A phenylalanine ring flanked by glutamates is the landmark of this site on a TOBE domain-containing protein from Nocardia, where strands and loops mix acidic and hydrophobic side chains. The binder is a 118-residue nanobody. All structures here are computed, so read every effect on binding as a prediction rather than a measurement.

Target sequence: MLVTLLTDMPTGKSGMVRSHGGEWPAVWVGTSPGVGGVQYDVEIEVDDEHSKIEVCGSNSPREGIYLKDEGLKVCGTVNTVYEDGIIALDLKPGNLLLEIQSQSSEMHVGQVVCVSPSVISIFPTGI

Starting nanobody: QVQLVESGGGLVQPGGSLRLSCAASGFTLGIARMTWVRQAPGKGPEWIAVIKFRKSYIRTDSTKGRFTISRDNAKNTLYLQMTSLKPEDTALYYCAKVNRSSDTILYRGPGTQVTVSS

This is the structural model for those sequences.
């Protein structure tokens, strides 16, 4: 997915980034420092410990990454339900793997679901 | 070019321990999504554990509490510490780089054989 860095971001450091859903904090994980004002194609990981997956209603945010008053919210459409408690979310754009163990049996392809991670890490693809 | 080379396998008695190593070149292992997979005769591949940038987790419940995934970023090397080995742990063990956006293997090594036998 495409994000614009709002500040210079050394590797392993947090900073604000912008995507279509707004501005949100991320940890930059590249072999080179991220440059403020530059747009990057990135992959995403979240810390999904202790987060419950919530099925989004018609009043919830659509797919994307949001910073709300209560913290980060990542919403996506369930694209694939793997064995062993893994699901893939389509963030439209971008994909996210979640390790949800026992909750995966409750998930269906096509549902819009949200998680509230503490940290989002972004990985430049070099594209 | 991406290379993964496993080592540390061998013959061990039940209850024994082994530490497997996976030397990586051509990418930075410390930021990659990495896994150990085992393949036993007559069984499908089993994903044992995954390490990602901030977390690690066990995927094969039968190894929980006995196997630990770790890495040394300075050496660009992934490890699997195995303890309390059982005959059922006999398999070819290989490390792999996993696609961060899907549950698919991008690169794997040739593997190292672990045989647990009295």
């Amino acid at each position: 997915m495409l994000v614009t860095l709002l500040t210079d971001m050394p590797t392993g450091k947090s900073g604000m980034v912008r995507s279509h859903g707004g501005e949100w904090p991320a940890v930059w994980v590249g072999t080179s420092p991220g440059v403020g004002g530059v747009q990057y194609d990135v992959e995403i990981e979240v810390d999904d410990e202790h987060s419950k997956i919530e099925v989004c209603g018609s009043n919830s945010p659509r797919e994307g990454i949001y910073l709300k008053d209560e913290g980060l919210k990542v919403c996506g459409t369930v694209n694939t339900v793997y064995e062993d408690g893994i699901i893939a979310l389509d963030l439209k754009p971008g994909n996210l793997l979640l390790e949800i163990q026992s909750q995966s049996s409750e998930m269906h392809v096509g549902q819009v679901v949200c998680v509230s991670p503490s940290v989002i890490s972004i990985f430049p693809t070099g594209i | 070019q991406v290379q993964l080379v496993e080592s540390g396998g061998g013959l061990v008695q039940p209850g024994g321990s082994l530490r497997l190593s996976c030397a990586a070149s051509g990418f930075t292992l410390g930021i990659a999504r990495m896994t150990w997979v085992r393949q036993a005769p007559g069984k499908g591949p089993e994903w044992i554990a995954v390490i990602k940038f901030r977390k690690s987790y066990i995927r094969t419940d039968s190894t929980k509490g006995r196997f630990t995934i770790s890495r040394d970023n300075a050496k660009n090397t992934l490890y699997l510490q195995m303890t309390s080995l059982k005959p059922e742990d006999t398999a070819l063990y290989y490390c792999a780089k996993v696609n961060r956006s899907s549950d698919t293997i991008l690169y794997r090594g040739p593997g190292t054989q672990v045989t647990v036998s009295s």

Numbering runs sequentially along each chain, with no antibody scheme. At the start, the binder's Phe53 and Arg100 both rest on that ring, target Phe123, while binder Arg33, Lys52, Arg59 and Arg100 pair with target carboxylates. Each design is made from the best one so far, which I call the baseline.

## Design 1: R54E+R100F

As long as R54E+R100F is included, the binder is predicted to fall far short of the baseline. In CDR2, Arg54 touches target Val119, and in CDR3, Arg100 forms salt bridges with target Glu43 and Glu45. The variant has no reliable bound structure. Both changes make the binder less positive against an acidic surface, a plausible cause, though their effects can't be separated.

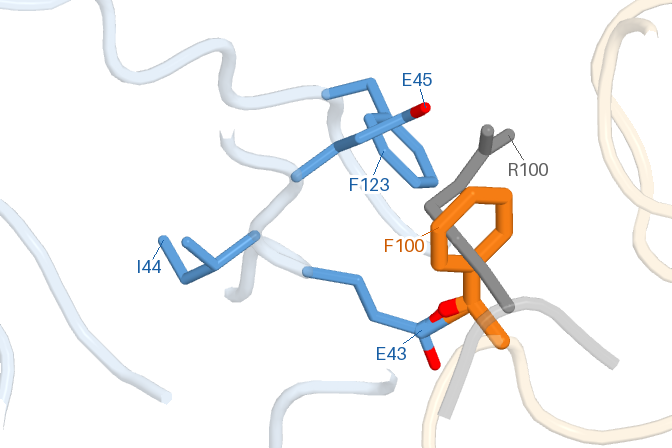
R100F is shown with the old side chain in gray, the new one in orange, and target Glu43, Glu45 and Phe123 in blue. The close-ups each come from a single predicted structure, whose polar contacts are dashed; the text goes by what most predictions agree on, which may be fewer bonds.

## Design 2: R54S+R100G

The variant assessed here is R54S+R100G, and its predicted binding is far weaker than the baseline's. Again the nanobody can't be placed with confidence. These small residues add neither bulk nor an acid, which suggests that something the arginines supply is missed. Glycine, for instance, has no side chain to lay against target Glu43, Glu45 and Phe123.

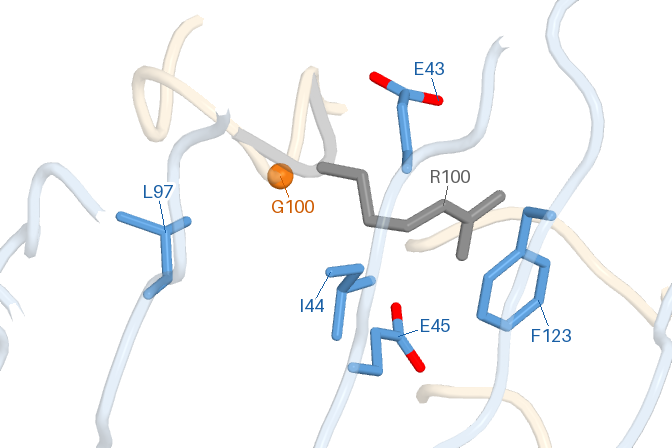
R100G is laid onto the earlier design's pose, near target Glu43, Glu45 and Phe123.

## Design 3: S56A

Introduced into the binder, S56A leaves the predicted affinity about where it was. Neither serine nor alanine at this CDR2 position keeps a steady hold on the target, so the hydroxyl seems dispensable. The baseline keeps Ser56.

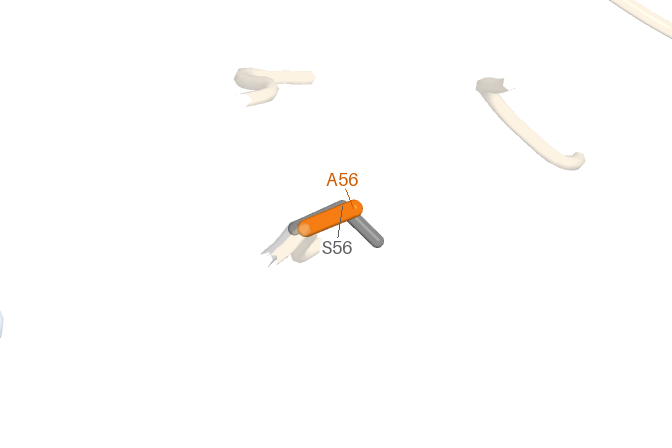
S56A is shown with no target residue close enough to draw.

## Design 4: I31V

Modelled binding after I31V is about the same. Ile31 in CDR1 leans on target Val29, and valine, one carbon smaller, preserves that hydrophobic contact. Ile31 stays.

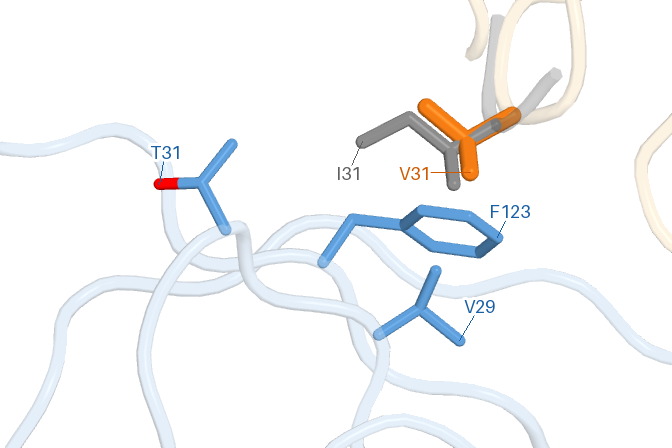
I31V appears beside target Val29, Thr31 and Phe123.

## Design 5: R100H

The complex with the binder bearing R100H is predicted to be tighter than the baseline's. Histidine gives up arginine's salt bridges but still lies against target Glu43, Glu45 and Phe123. It hydrogen-bonds to Glu45 and, through its backbone, to Glu43.

Its neighbours gain hydrogen bonds too, binder Asn99 to target Glu43 and binder Ser101 to the backbone of target Ile44, while binder Arg54 and Lys55 ease off target Val119 and Glu49. The shorter side chain may let CDR3 settle closer to the strand. R100H is carried forward.

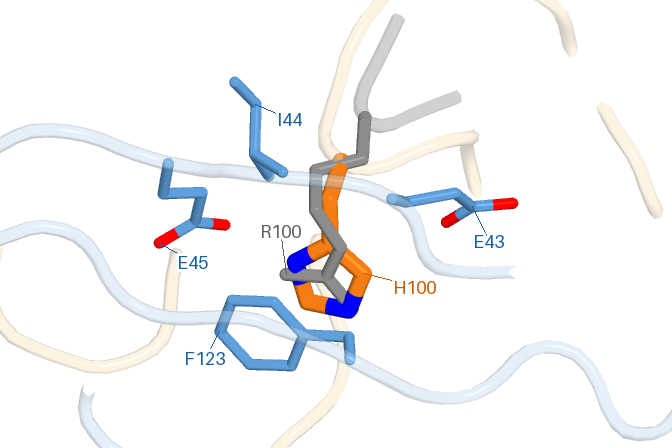
R100H is shown with target Glu43, Ile44, Glu45 and Phe123.

## Design 6: H100W+S102F

If the binder undergoes H100W+S102F, the complex is expected to form much less readily. His100 fits against target Glu43 and Glu45, whereas binder Ser102 only grazes target Leu97. Two large aromatics may crowd CDR3 off the surface, but no dependable pose emerges to show this, and either could be responsible.

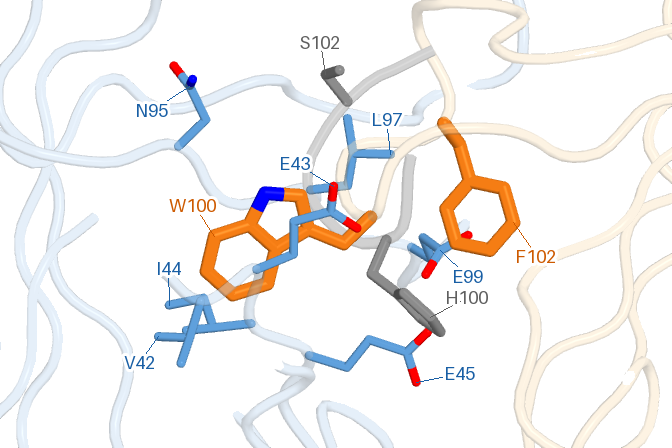
H100W+S102F is laid onto the earlier design's pose, near target Glu43, Glu45, Asn95 and Leu97.

## Design 7: S101K

With S101K included, the binder is expected to underperform the baseline by a wide margin. Ser101 in CDR3 hydrogen-bonds to the backbones of target Ile44 and Asn95, and the lysine variant has no trustworthy placement. A long side chain probably can't fit where that small hydroxyl does, even though its charge complements the site overall.

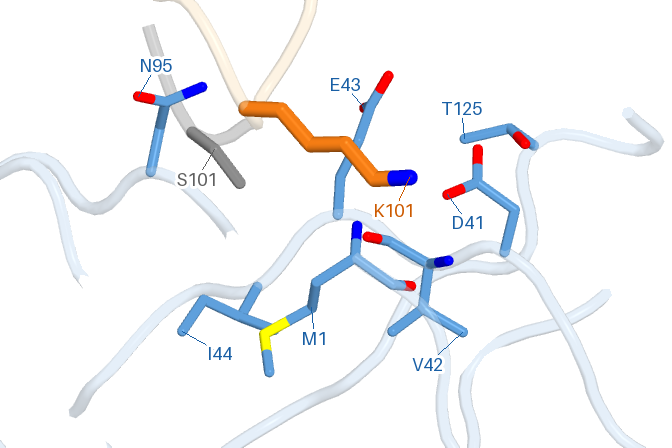
S101K is laid onto the earlier design's pose, near target Asp41, Glu43, Ile44 and Asn95.

## Design 8: L106Y

For the L106Y variant, computed binding is stronger than the baseline's. Leu106 in CDR3 makes no lasting contact, but tyrosine reaches target Glu43, resting against it and forming a hydrogen bond. A phenolic hydroxyl is a good donor for a carboxylate, which likely explains the gain. Binder Ile31 also picks up target Gly30. L106Y joins the baseline.

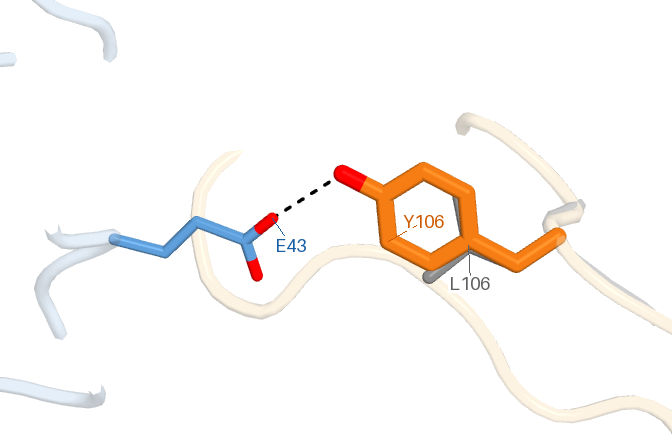
L106Y appears beside target Glu43.

## Design 9: K55R+S102V

Introducing K55R+S102V improves the predicted affinity. In CDR2, Lys55 only brushes target Glu49 and Glu99, whereas arginine, with its broad guanidinium group, forms a salt bridge with Asp48, lies against Glu49 and hydrogen-bonds to the Glu99 backbone. In CDR3, Val102 trades serine's faint touch on target Leu97 for packing against Asn95.

Binder Tyr57 also reaches target Gln101, and the starting links from binder Lys52 to target Asp48 and from binder Phe53 to target Glu45 reappear. Neither change can take the credit alone, and both are carried forward.

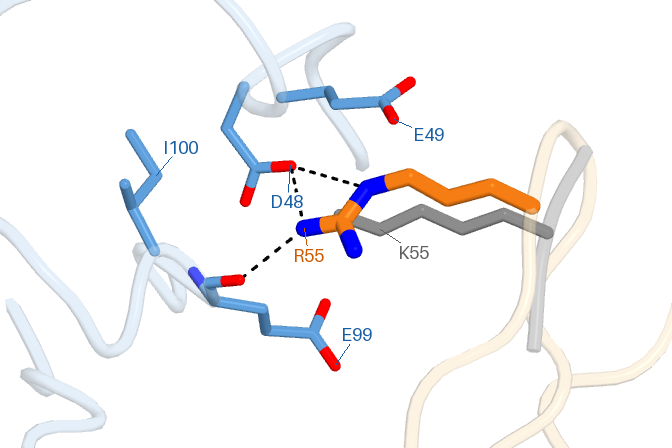
K55R is shown with target Asp48, Glu49, Glu99 and Ile100.

## Design 10: H100R+S101G

Predicted binding after H100R+S101G is weaker. Arg100 regains its salt bridges to target Glu43 and Glu45 but lacks histidine's hydrogen bonds, and binder Asn99 no longer presses on Glu43. Gly101 loses serine's hydrogen bonds to the backbones of target Ile44, Asn95 and Leu97. Design 5 suggests that arginine bears part of the cost, but glycine's share is unknown.

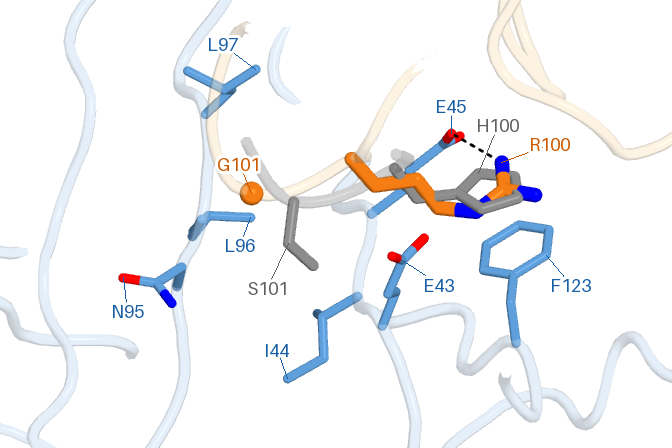
H100R+S101G is shown with target Glu43, Ile44, Glu45, Asn95 and Leu97.

## Design 11: Y57K+H100W

The modelled complex bearing Y57K+H100W is far looser than the baseline's. Tyr57 in CDR2 lies across target Ile86, Glu99 and Gln101 and hydrogen-bonds to Glu99, while binder His100 holds target Glu43 and Glu45. The variant's position is too uncertain to read contacts from. Tryptophan is a suspect, given design 6, but neither design isolates it.

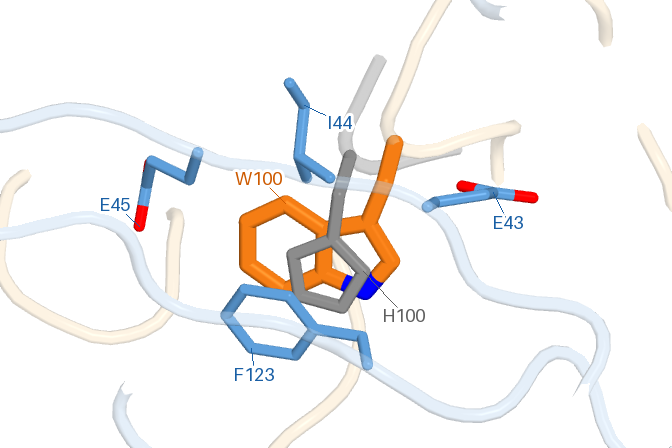
H100W appears with target Glu43, Ile44, Glu45 and Phe123.

## Design 12: S101D

If the binder takes on S101D, the complex is predicted to form less readily. Aspartate keeps the hydrogen bond to target Ile44 but loses those to Asn95 and Leu97, and it brings a negative charge against Glu43. New links from binder Arg54 to target Ser121 and from binder Arg55 to target Glu99 apparently don't compensate.

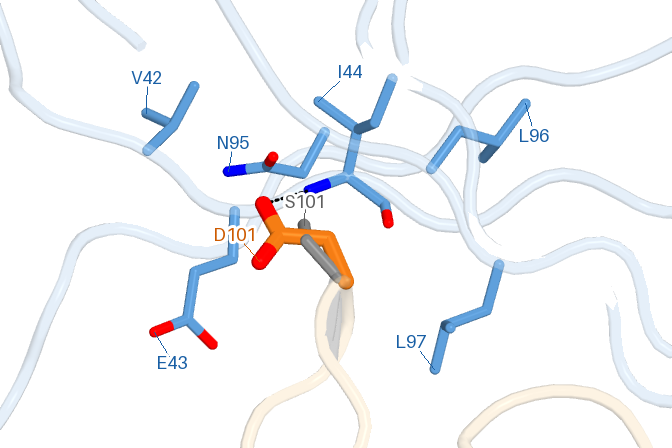
S101D is shown with target Glu43, Ile44, Asn95 and Leu97.

## Design 13: Y57D

As long as it carries Y57D, the binder is predicted to trail far behind the baseline. The ring covering target Ile86, Glu99 and Gln101 gives way to a carboxylate close to Glu99, so repulsion probably compounds the lost packing. The disturbance spreads, with binder Ile58, Ser101 and Asp103 losing contacts to target Gln101, Leu97 and Tyr82, respectively.

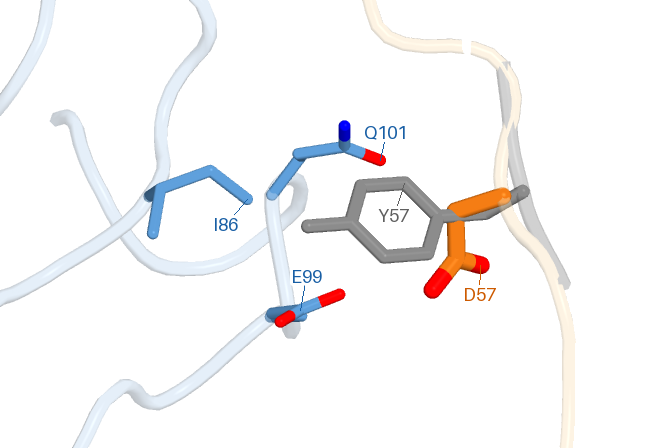
Y57D appears beside target Ile86, Glu99 and Gln101.

## Design 14: F53N

Here the variant is F53N, and its modelled binding is weaker than the baseline's. Phe53 in CDR2 sits against target Val29 and Phe123, with its backbone hydrogen-bonded to Glu45. Asparagine merely skims Glu45 and Phe123, and seems too small and polar for this hydrophobic patch. Binder Lys52 and Arg55 also lose their salt bridges to target Asp48, although Arg55 gains one with target Glu49.

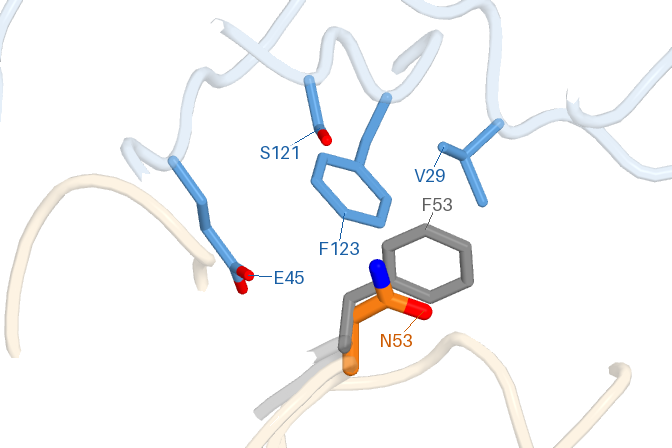
F53N is shown with target Val29, Glu45, Ser121 and Phe123.

## Design 15: I31T+S101N

Introduced together, I31T+S101N compromises the predicted affinity. Thr31 still touches target Val29. Asn101 keeps the hydrogen bonds to target Ile44 and Asn95 and adds packing against Glu43 and Ile44, but its backbone no longer pairs with Leu97. The larger residue may nudge CDR3 out of place, though a cost from the more polar threonine can't be excluded.

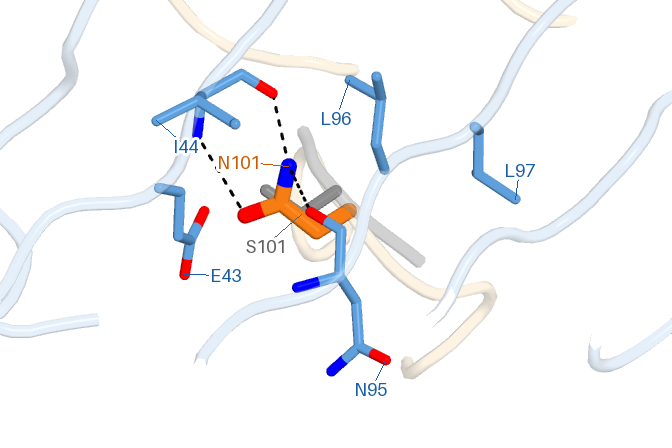
S101N appears with target Glu43, Ile44, Asn95 and Leu97.

## Design 16: R59Y

Computed binding after R59Y is far weaker. Arg59 in CDR2 forms a salt bridge with target Asp84 and rests on Ile86, while the tyrosine variant yields no convincing complex. A rigid, neutral ring can't replace that charge pair, so lost charge, altered shape or both may be responsible.

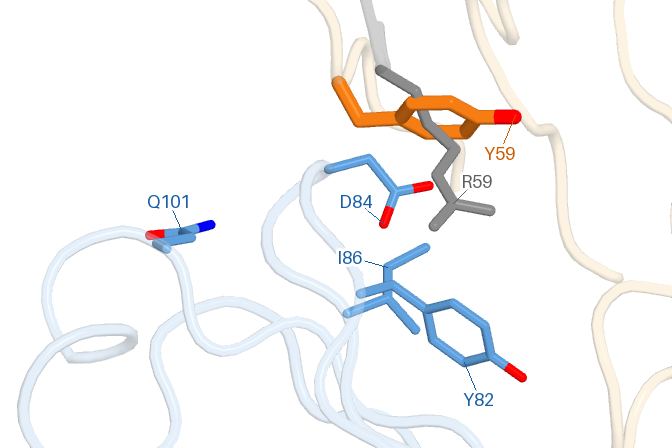
R59Y is shown with target Tyr82, Asp84, Ile86 and Gln101.

## Design 17: K52H

With K52H in the binder, the complex is expected to be far looser than the baseline's. Lys52 in CDR2 bridges target Asp48 and Glu99, whereas histidine, shorter and mostly neutral, keeps only the contact with Glu45. Target Glu99 also loses its salt bridge to binder Arg33 and its hydrogen bonds to binder Arg55 and Tyr57, though it gains a salt bridge with Arg55. The lysine appears to organise this whole polar cluster.

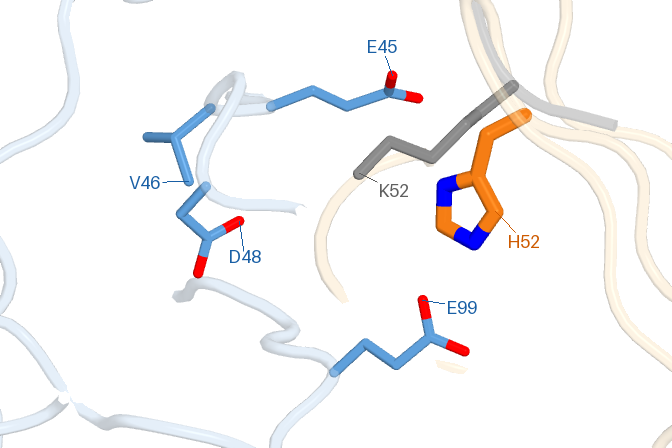
K52H appears among target Glu45, Val46, Asp48 and Glu99.

## Design 18: V102L

If the binder undergoes V102L, the complex is predicted to form about as readily. Leucine at this CDR3 position lies against target Asn95 just as valine does, and its extra carbon finds no new partner. Val102 stays.

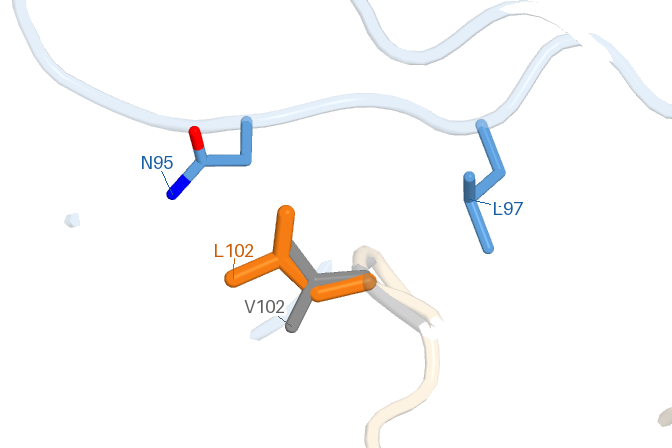
V102L is shown beside target Asn95 and Leu97.

## What this target wants

The best overall is design 9, which carries K55R+R100H+S102V+L106Y. It is predicted to bind far better than the start, with a confidently modelled interface.

Its sequence: QVQLVESGGGLVQPGGSLRLSCAASGFTLGIARMTWVRQAPGKGPEWIAVIKFRRSYIRTDSTKGRFTISRDNAKNTLYLQMTSLKPEDTALYYCAKVNHSVDTIYYRGPGTQVTVSS

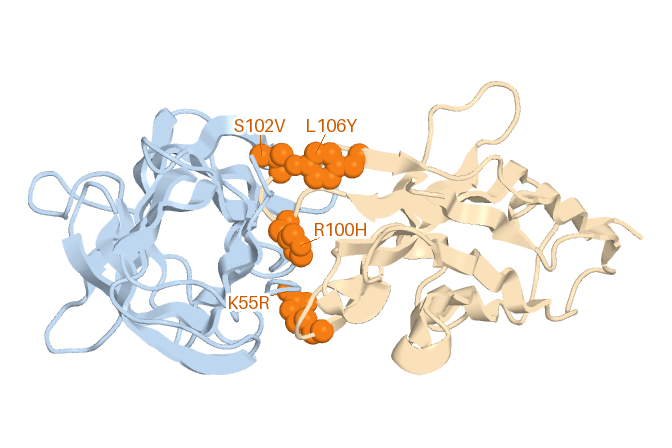
The final complex is shown with the target in pale blue, the binder in pale orange and the side chains that differ from the start as orange spheres.

In CDR2, the predictions favor long, positive side chains that reach particular acids: Lys52 for target Asp48 and Glu99, and Arg59 for target Asp84. Binder Arg55 fits this pattern, though it is only tested together with Val102. The hydrophobic patches suit aromatic rings, with binder Phe53 on target Val29 and Phe123, and binder Tyr57 on target Ile86.

In CDR3, they favor a close fit and hydrogen bonding over added charge. That means His100 against target Glu43 and Glu45, a small Ser101 bonding to the target backbone, and Tyr106 reaching target Glu43. Binder positions 31, 56 and 102 tolerate the conservative swaps tried singly.

The predictions argue against acids at binder positions 57 and 101, larger residues at 101, a small polar residue at 53, and giving up the charge at 52 or 59. Glycine, phenylalanine and tryptophan at position 100 also look risky, although each appears only alongside another change.